# Varying an antibody against Trp repressor-binding protein

Our target is the Trp repressor-binding protein from Lactobacillus: MKKLIAHYSWSGTTKKAAQKLAKKEGADLLEITVPGHVYELGMRQVADLAISQLDNNEYPVIAHDQVPLVSYDQIIVAAPVWSGEPAVPAYSFLNANFPGFYNSMSKKPTITAFFEV

Our starting antibody Fv, numbered sequentially along each chain: VH: QVQLQESGPGLVKPSQTLSLTCSFSGFSLSSSDMVAGWIRQPSGKGLEWLAHIFSNGKTHYNPSLKSRLTISKDTSKNQVSLKITSVTAADTAVYFCARLESGTKGFGSWGQGTLVTVSS VL: DIQMTQSTSSLSASVGDRVTITCRASQSILIFLNWYQQKPGKAVKLLIYWDDELHSGVPSRFSGSGSGTDYTLTISSLQQEDFATYFCQQYLSYPFTFGQGTKLEIK

Backbone model:
Amino acid sequence: MKKLIAHYSWSGTTKKAAQKLAKKEGADLLEITVPGHVYELGMRQVADLAISQLDNNEYPVIAHDQVPLVSYDQIIVAAPVWSGEPAVPAYSFLNANFPGFYNSMSKKPTITAFFEV
Amino acid sequence: QVQLQESGPGLVKPSQTLSLTCSFSGFSLSSSDMVAGWIRQPSGKGLEWLAHIFSNGKTHYNPSLKSRLTISKDTSKNQVSLKITSVTAADTAVYFCARLESGTKGFGSWGQGTLVTVSS
Amino acid sequence: DIQMTQSTSSLSASVGDRVTITCRASQSILIFLNWYQQKPGKAVKLLIYWDDELHSGVPSRFSGSGSGTDYTLTISSLQQEDFATYFCQQYLSYPFTFGQGTKLEIK
Repeated sequence: MKKLIAHYSWSGTTKKAAQKLAKKEGADLLEITVPGHVYELGMRQVADLAISQLDNNEYPVIAHDQVPLVSYDQIIVAAPVWSGEPAVPAYSFLNANFPGFYNSMSKKPTITAFFEV
Repeated sequence: QVQLQESGPGLVKPSQTLSLTCSFSGFSLSSSDMVAGWIRQPSGKGLEWLAHIFSNGKTHYNPSLKSRLTISKDTSKNQVSLKITSVTAADTAVYFCARLESGTKGFGSWGQGTLVTVSS
Repeated sequence: DIQMTQSTSSLSASVGDRVTITCRASQSILIFLNWYQQKPGKAVKLLIYWDDELHSGVPSRFSGSGSGTDYTLTISSLQQEDFATYFCQQYLSYPFTFGQGTKLEIK
């Protein structure tokens, strides 16, 4: 079974968790980043921005290496939790790569971990 | 240091509403990273997560209690409250408040617990 | 719901012993497992998070390991203050659930 962990990390906490999980599961890693320093803010300001973005269906531009996502049997999407929701870049990734499927794709991709810093 | 203290009625009659309050010191409930909640332990049994509340007011509840739970916060008093309606003997337990710690996602700060007995 | 099972409810040991407490999840929880210590009349303490990370102030004789569904807490050399009840807890998904606890007693 070929596994991928696509992860976004704000403070590095989710990155550490993703790396640990990849080692234990034998999974590949895919780092998701947000260009333009959008979330280089304090935790309060990030949480407030995230609420506004979700309320307005505004998703940030993300960057990641181009990998053949279809070649994986399982894709785990890991992100911190902001104000009780997955960090907004996780939604950007899902919308870009799995449009119209995340309600019916509880098996793939799986949103497995929400780690807040 | 973060400190939590539960306050509750001690004794509640069946069918009544159980009300609990948790007071915080060393941590502000207006913090954007606030997550506070309630966990209970019936005598001689394990721990059961009940509910928690985020700084933005979003809540999560244990579905096993079928909407009998209401968690709320009062940031001016630095308090989090829990109500359980229509109590029965099964609700007799020690009730803990706890803070879910950002970064670890563990309950890193707990109160010492308050016993609530449901008895006629 | 993810059920957490600690098959041993009580375990007897002596000071200096190596003790292992086990916990099994009804489905994979990846690495999202915490361990707690409870003593009567005391606040519960978080010992281990993320399966094997020591929480601040926890002695190094405590360690966690595991993956998927099977997890262990190990105390390498039991001390007098370690006699307590130990709970595992998953936080992969709501509702958060705890094991039933393993009481560690003086032999």

Every structure and binding effect here is computed rather than measured, and could be mistaken.

## Round 1: light-chain L30K

We begin with light-chain L30K, which is predicted to underperform the baseline, our best design so far. The leucine sits in CDR-L1, against L21 on a target helix. The lysine variant cannot be placed reliably, so we have to reason from what is removed. Leucine against leucine is a hydrophobic contact, and a charged side chain is probably a poor substitute. We keep the starting design.

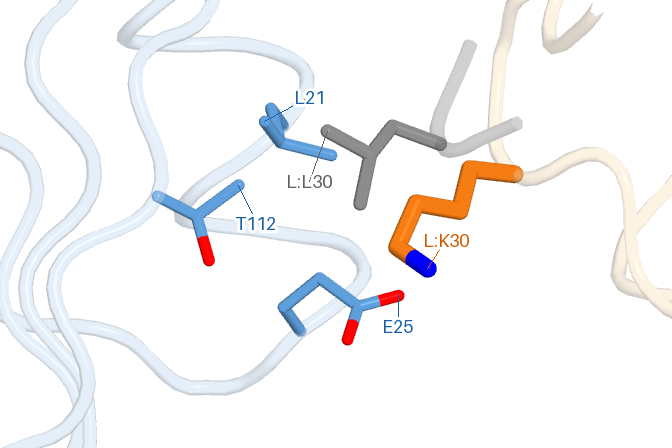
Light-chain L30K, with the old side chain in gray, the new one in orange, and target L21, E25 and T112 in blue. Only one of the repeated predictions is pictured each time, with dashes for its possible hydrogen bonds; the text goes by what most predictions agree on, which may be fewer bonds.

## Round 2: light-chain E53I

The light-chain E53I variant's predicted affinity probably sinks below the baseline. This CDR-L2 glutamate lies along target K20 and forms a salt bridge with it. Isoleucine could in principle touch the lysine's carbon chain, but it cannot pair with the charge. That may be the cost, although we have no dependable structure for the variant. Glutamate stays.

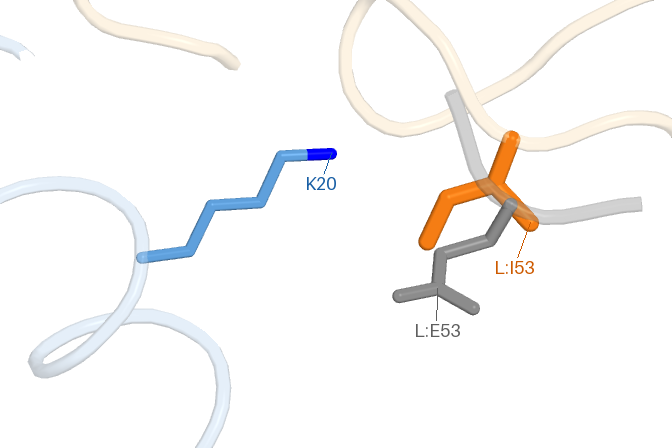
Light-chain E53I beside target K20.

## Round 3: light-chain D51Q

For light-chain D51Q, the expected effect on affinity is detrimental. The aspartate, also in CDR-L2, makes a salt bridge with target K24. Where the glutamine would sit is uncertain. It is still polar but has no charge, which suggests that polarity alone is not enough here. We leave the aspartate in place.

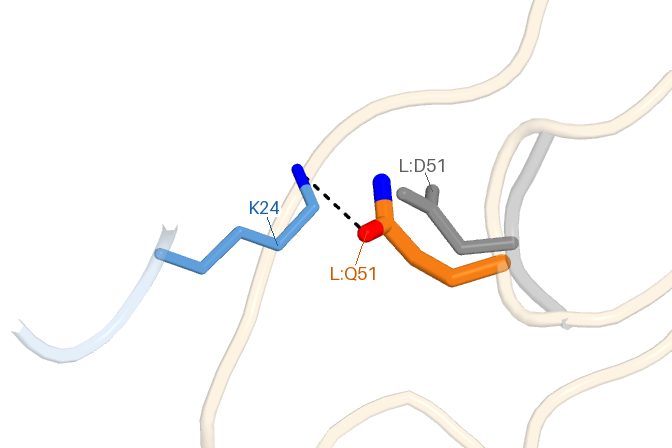
Light-chain D51Q beside target K24.

## Round 4: light-chain I31D

Set against the baseline, light-chain I31D underperforms in the prediction. This CDR-L1 isoleucine nestles among target K20, L21 and K24. You might think an acid would suit those lysines, yet no convincing arrangement emerges for it. The likely explanation is that the lysine stems and the leucine form a greasy patch, where burying a carboxylate is costly. Isoleucine stays.

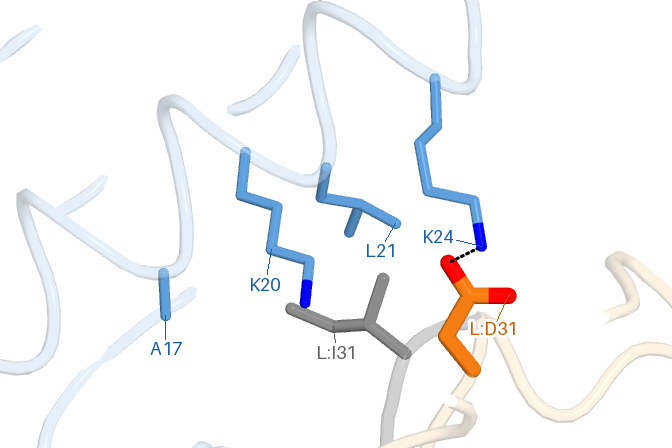
Light-chain I31D with target A17, K20, L21 and K24.

## Round 5: light-chain L30S

With light-chain L30S, modelled affinity probably falls below the baseline. Again we remove the leucine that rests on target L21, and again the variant's geometry is unresolved. Since a small polar residue and a long charged one both fall short, we can infer that the leucine's hydrophobic bulk is useful, and we keep it.

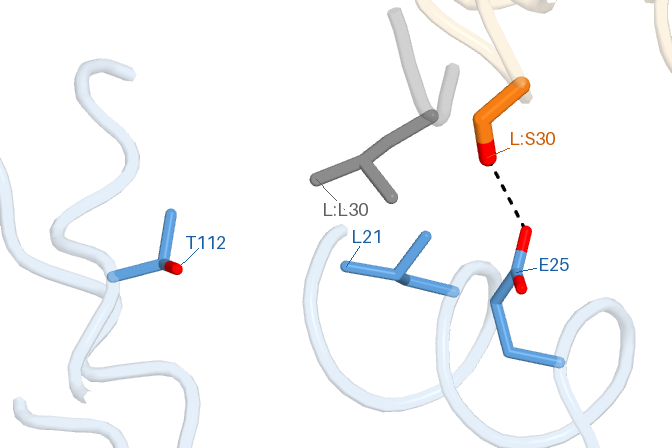
Light-chain L30S with target L21, E25 and T112.

## Round 6: heavy-chain S102R

From heavy-chain S102R, no effect on affinity is expected. The serine, in CDR-H3, only grazes target V117. Arginine lies against both V117 and M43 of the target, and elsewhere light-chain L92 picks up target F114. So extra contacts need not mean a better design. Perhaps the cost of ordering a long, flexible side chain cancels the gain. We carry on with serine.

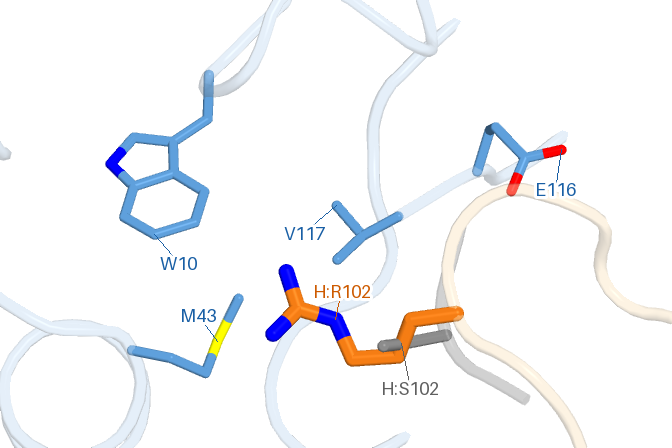
Heavy-chain S102R with target W10, M43, E116 and V117.

## Round 7: light-chain W50T

Light-chain W50T is predicted to underperform the baseline. This CDR-L2 tryptophan spreads over target T13, K16 and A17. We get no trustworthy placement with threonine, but so short a side chain presumably cannot cover the same stretch of the target. The baseline is unchanged.

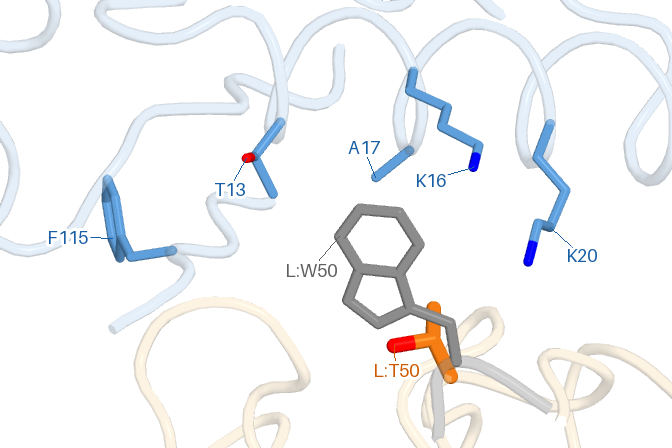
Light-chain W50T with target T13, K16, A17, K20 and F115.

## Round 8: light-chain D51F

The light-chain D51F variant's computed affinity probably drops below the baseline. We give up the aspartate's salt bridge to target K24 for an aromatic ring whose position remains unclear. Glutamine and phenylalanine are very different residues, but both are neutral, so the missing charge is the simplest reading. Aspartate stays.

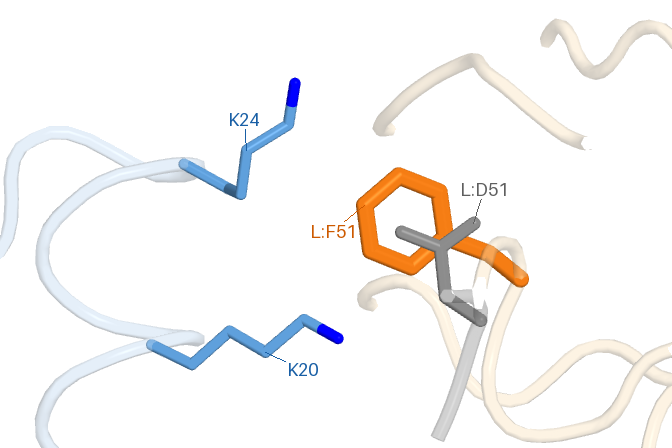
Light-chain D51F with target K20 and K24.

## Round 9: heavy-chain S55W

The predicted effect of heavy-chain S55W on affinity is beneficial. The serine, in CDR-H2, has no consistent partner on the target. Tryptophan reaches a target helix and settles against R44 and A47. A broad, flat ring suits the flank of an arginine and the small methyl group of an alanine, so this added packing plausibly explains the gain. This variant becomes our baseline.

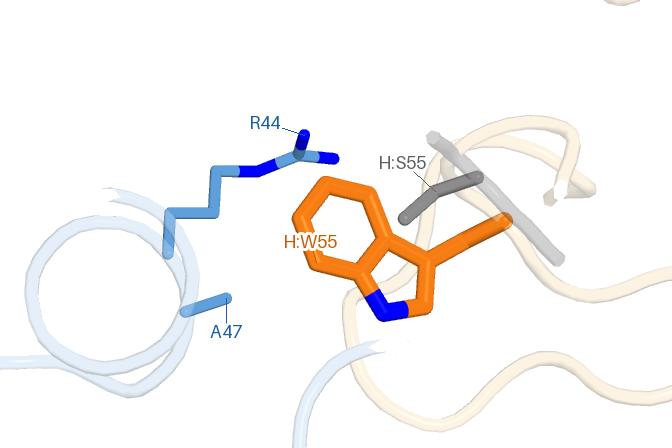
Heavy-chain S55W with target R44 and A47.

## Round 10: heavy-chain N56K

Against that baseline, heavy-chain N56K is predicted to come out ahead. The CDR-H2 asparagine touches target loop residue S83 and hydrogen-bonds to it. Lysine gives up the hydrogen bond but still touches S83, and it extends to pack against target I51 and form a salt bridge with target D48. Its length and positive charge both seem useful. We carry it forward alongside heavy-chain S55W.

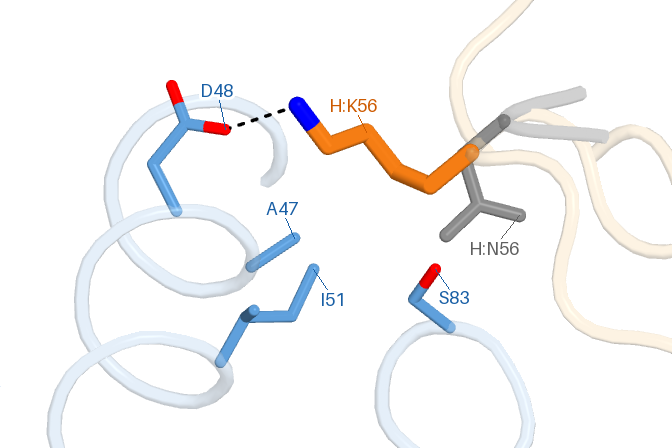
Heavy-chain N56K with target A47, D48, I51 and S83.

## Round 11: heavy-chain W55Q

The heavy-chain W55Q variant's predicted affinity probably sinks far below the baseline. The ring that covers target R44 and A47 is gone, and the variant has no well-defined fit. Glutamine is longer than the original serine, yet both lose to tryptophan, which suggests that the site favors a broad surface over reach alone. We keep tryptophan.

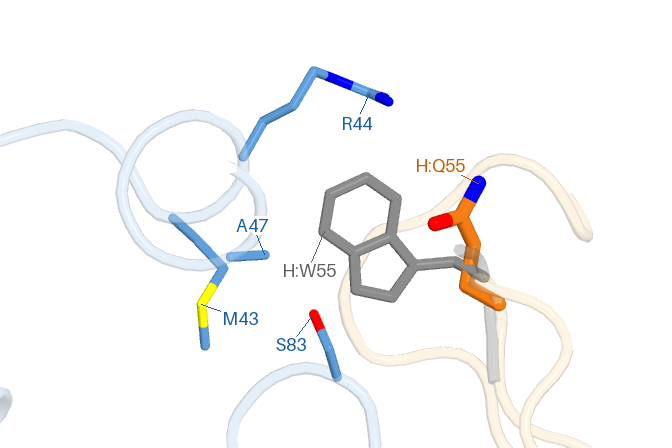
Heavy-chain W55Q with target M43, R44, A47 and S83.

## Round 12: light-chain E53D

For light-chain E53D, we expect no effect on affinity. Glutamate forms a salt bridge with target K20, and aspartate, though a carbon shorter, does the same. Put that beside the isoleucine result, and charge appears to matter more than length here, perhaps because the target lysine is flexible enough to adjust. The baseline retains glutamate.

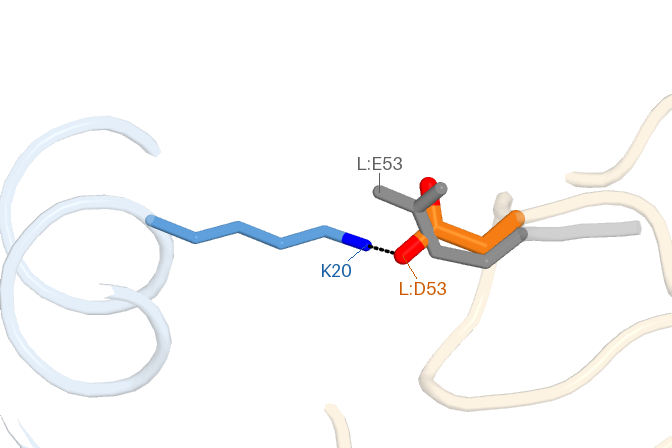
Light-chain E53D beside target K20.

## Round 13: heavy-chain K56H

Heavy-chain K56H is computed to underperform the baseline. Histidine keeps the contact with target S83 but loses the packing on I51 and the salt bridge to D48. Elsewhere, heavy-chain D33 gains contact with target F115 and V117, and heavy-chain V35 with F115. Those additions apparently do not make up for a shorter, mostly neutral side chain. Lysine stays.

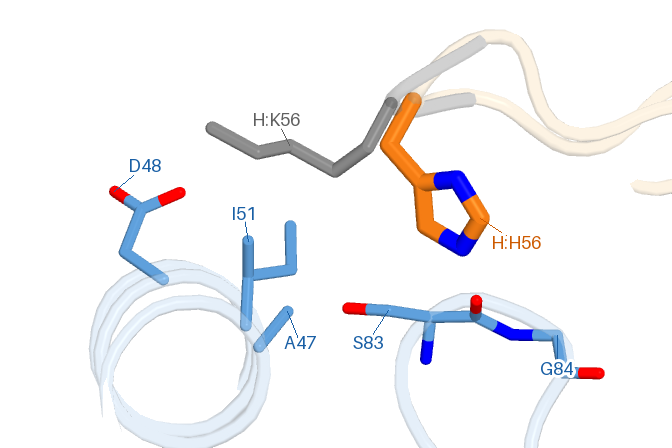
Heavy-chain K56H with target A47, D48, I51, S83 and G84.

## Round 14: heavy-chain K58N

With heavy-chain K58N, modelled affinity probably falls below the baseline. This CDR-H2 lysine lies over target G84 and pairs with the charge of E85 in the same loop. Asparagine instead hydrogen-bonds to the backbone of target S83. As at heavy-chain position 56, a salt bridge with some packing seems worth more than a neutral hydrogen bond. We keep this lysine too.

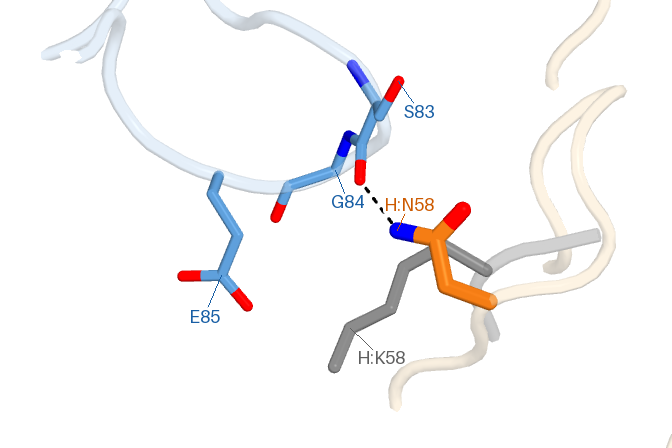
Heavy-chain K58N with target S83, G84 and E85.

## Round 15: light-chain D52A

The expected effect of light-chain D52A on affinity is strongly detrimental. This CDR-L2 aspartate forms salt bridges with target K20 and K24, which lie a helical turn apart. Alanine can pair with neither, and the variant cannot be positioned with any certainty. Engaging those lysines together may be why the aspartate matters so much. It stays.

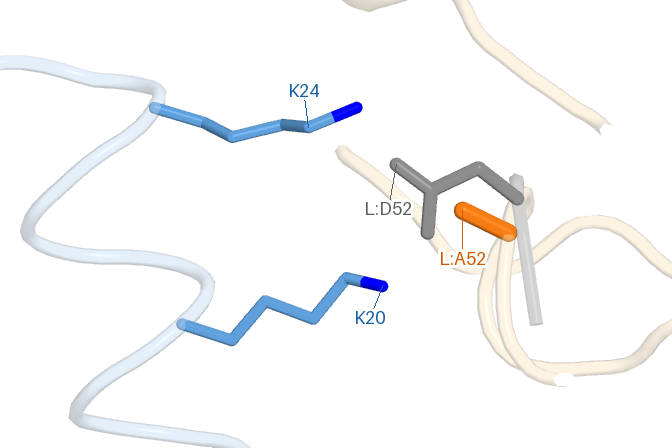
Light-chain D52A with target K20 and K24.

## Round 16: light-chain W50F

Light-chain W50F is predicted to outperform the baseline by a wide margin. Here the tryptophan lies on target T13, K16, A17 and K20. Phenylalanine keeps A17 and K20, leaves the others and meets target F114, while its backbone hydrogen-bonds to K20.

The change also spreads. Heavy-chain F54 and L100 gain contact with target F115, and heavy-chain T104 with target F114. Meanwhile, light-chain L30 leaves target L21, and light-chain G66 loses its backbone hydrogen bond to target K24. The smaller ring may let the antibody settle onto the target's aromatic strand while still supplying bulk that threonine lacks. This becomes our baseline.

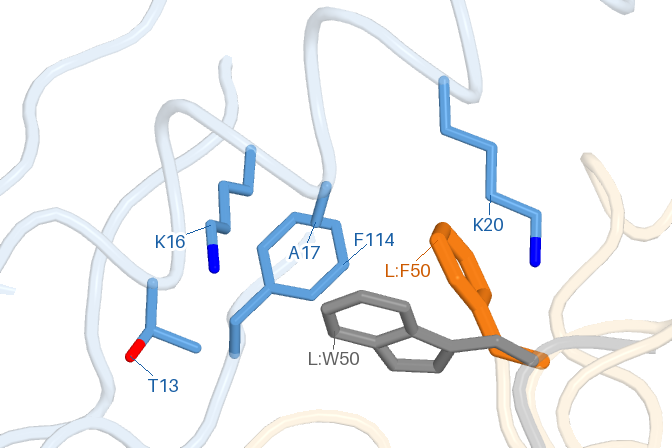
Light-chain W50F with target T13, K16, A17, K20 and F114.

## Round 17: heavy-chain F54T

The heavy-chain F54T variant's predicted affinity probably drops far below the baseline. This CDR-H2 phenylalanine sits among target V81, S83, G84 and F115, whereas threonine makes no lasting contact. Heavy-chain H60 also loses its hydrogen bond to the backbone of target G84, and both heavy-chain T104 and light-chain F50 come away from target F114.

In exchange, heavy-chain K105 gains packing and a salt bridge with target E116, and light-chain G66 regains its bond to target K24, but these do not appear to compensate. The ring probably helps seat the wider interface, and we keep it.

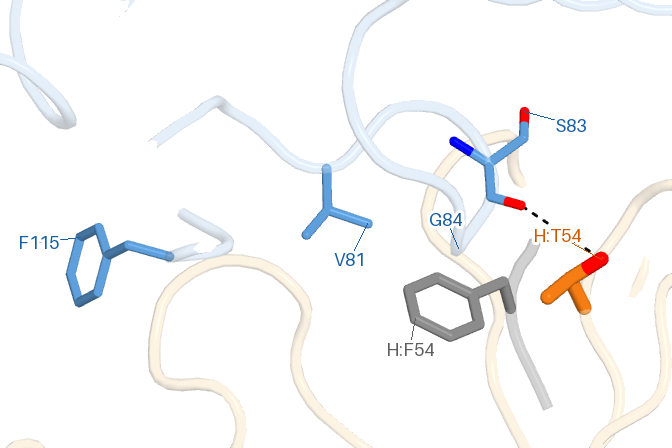
Heavy-chain F54T with target V81, S83, G84 and F115.

## What this target wants from a binder

Our best design overall combines heavy-chain S55W/N56K with light-chain W50F. It is predicted to bind far better than the start, although confidence in its modelled interface is only moderate.

Here is its sequence: VH: QVQLQESGPGLVKPSQTLSLTCSFSGFSLSSSDMVAGWIRQPSGKGLEWLAHIFWKGKTHYNPSLKSRLTISKDTSKNQVSLKITSVTAADTAVYFCARLESGTKGFGSWGQGTLVTVSS VL: DIQMTQSTSSLSASVGDRVTITCRASQSILIFLNWYQQKPGKAVKLLIYFDDELHSGVPSRFSGSGSGTDYTLTISSLQQEDFATYFCQQYLSYPFTFGQGTKLEIK

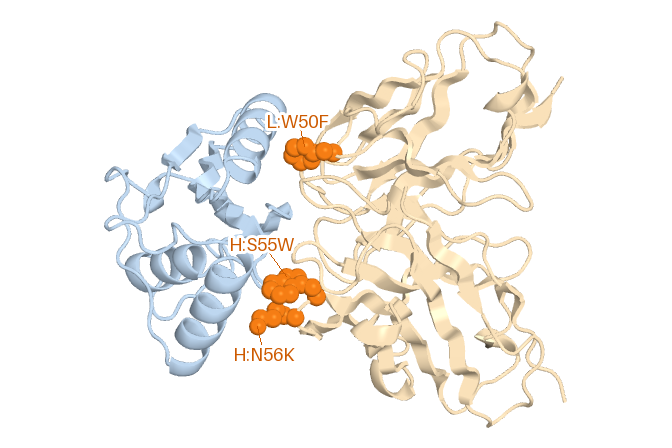
The whole final complex, with the target in pale blue, the binder in pale orange, and the side chains of heavy-chain S55W/N56K and light-chain W50F as orange spheres.

So what should you take away? On the light chain, the predictions favor acids at positions 51, 52 and 53, facing target K20 and K24, with either aspartate or glutamate serving at 53. They favor hydrophobic residues at light-chain 30 and 31. In the final model, I31 still rests among target K20, L21 and K24, while L30 lies against target E25 and I76, a setting in which no replacement is tested. At light-chain 50 they prefer phenylalanine, which spans the target's helix and F114, over tryptophan, and tryptophan over threonine.

On the heavy chain, they favor aromatic rings and positive charges in CDR-H2. That means phenylalanine at 54 against target V81, S83, G84 and F115, tryptophan at 55 over target R44 and A47, and lysines at 56 and 58 to reach target D48 and E85.

The predictions argue against neutralizing those charge pairs, putting polar residues on the hydrophobic contacts, or trading the rings for smaller polar side chains. And they do not reward size or extra contact automatically: what they favor is a side chain whose shape and charge match the patch in front of it.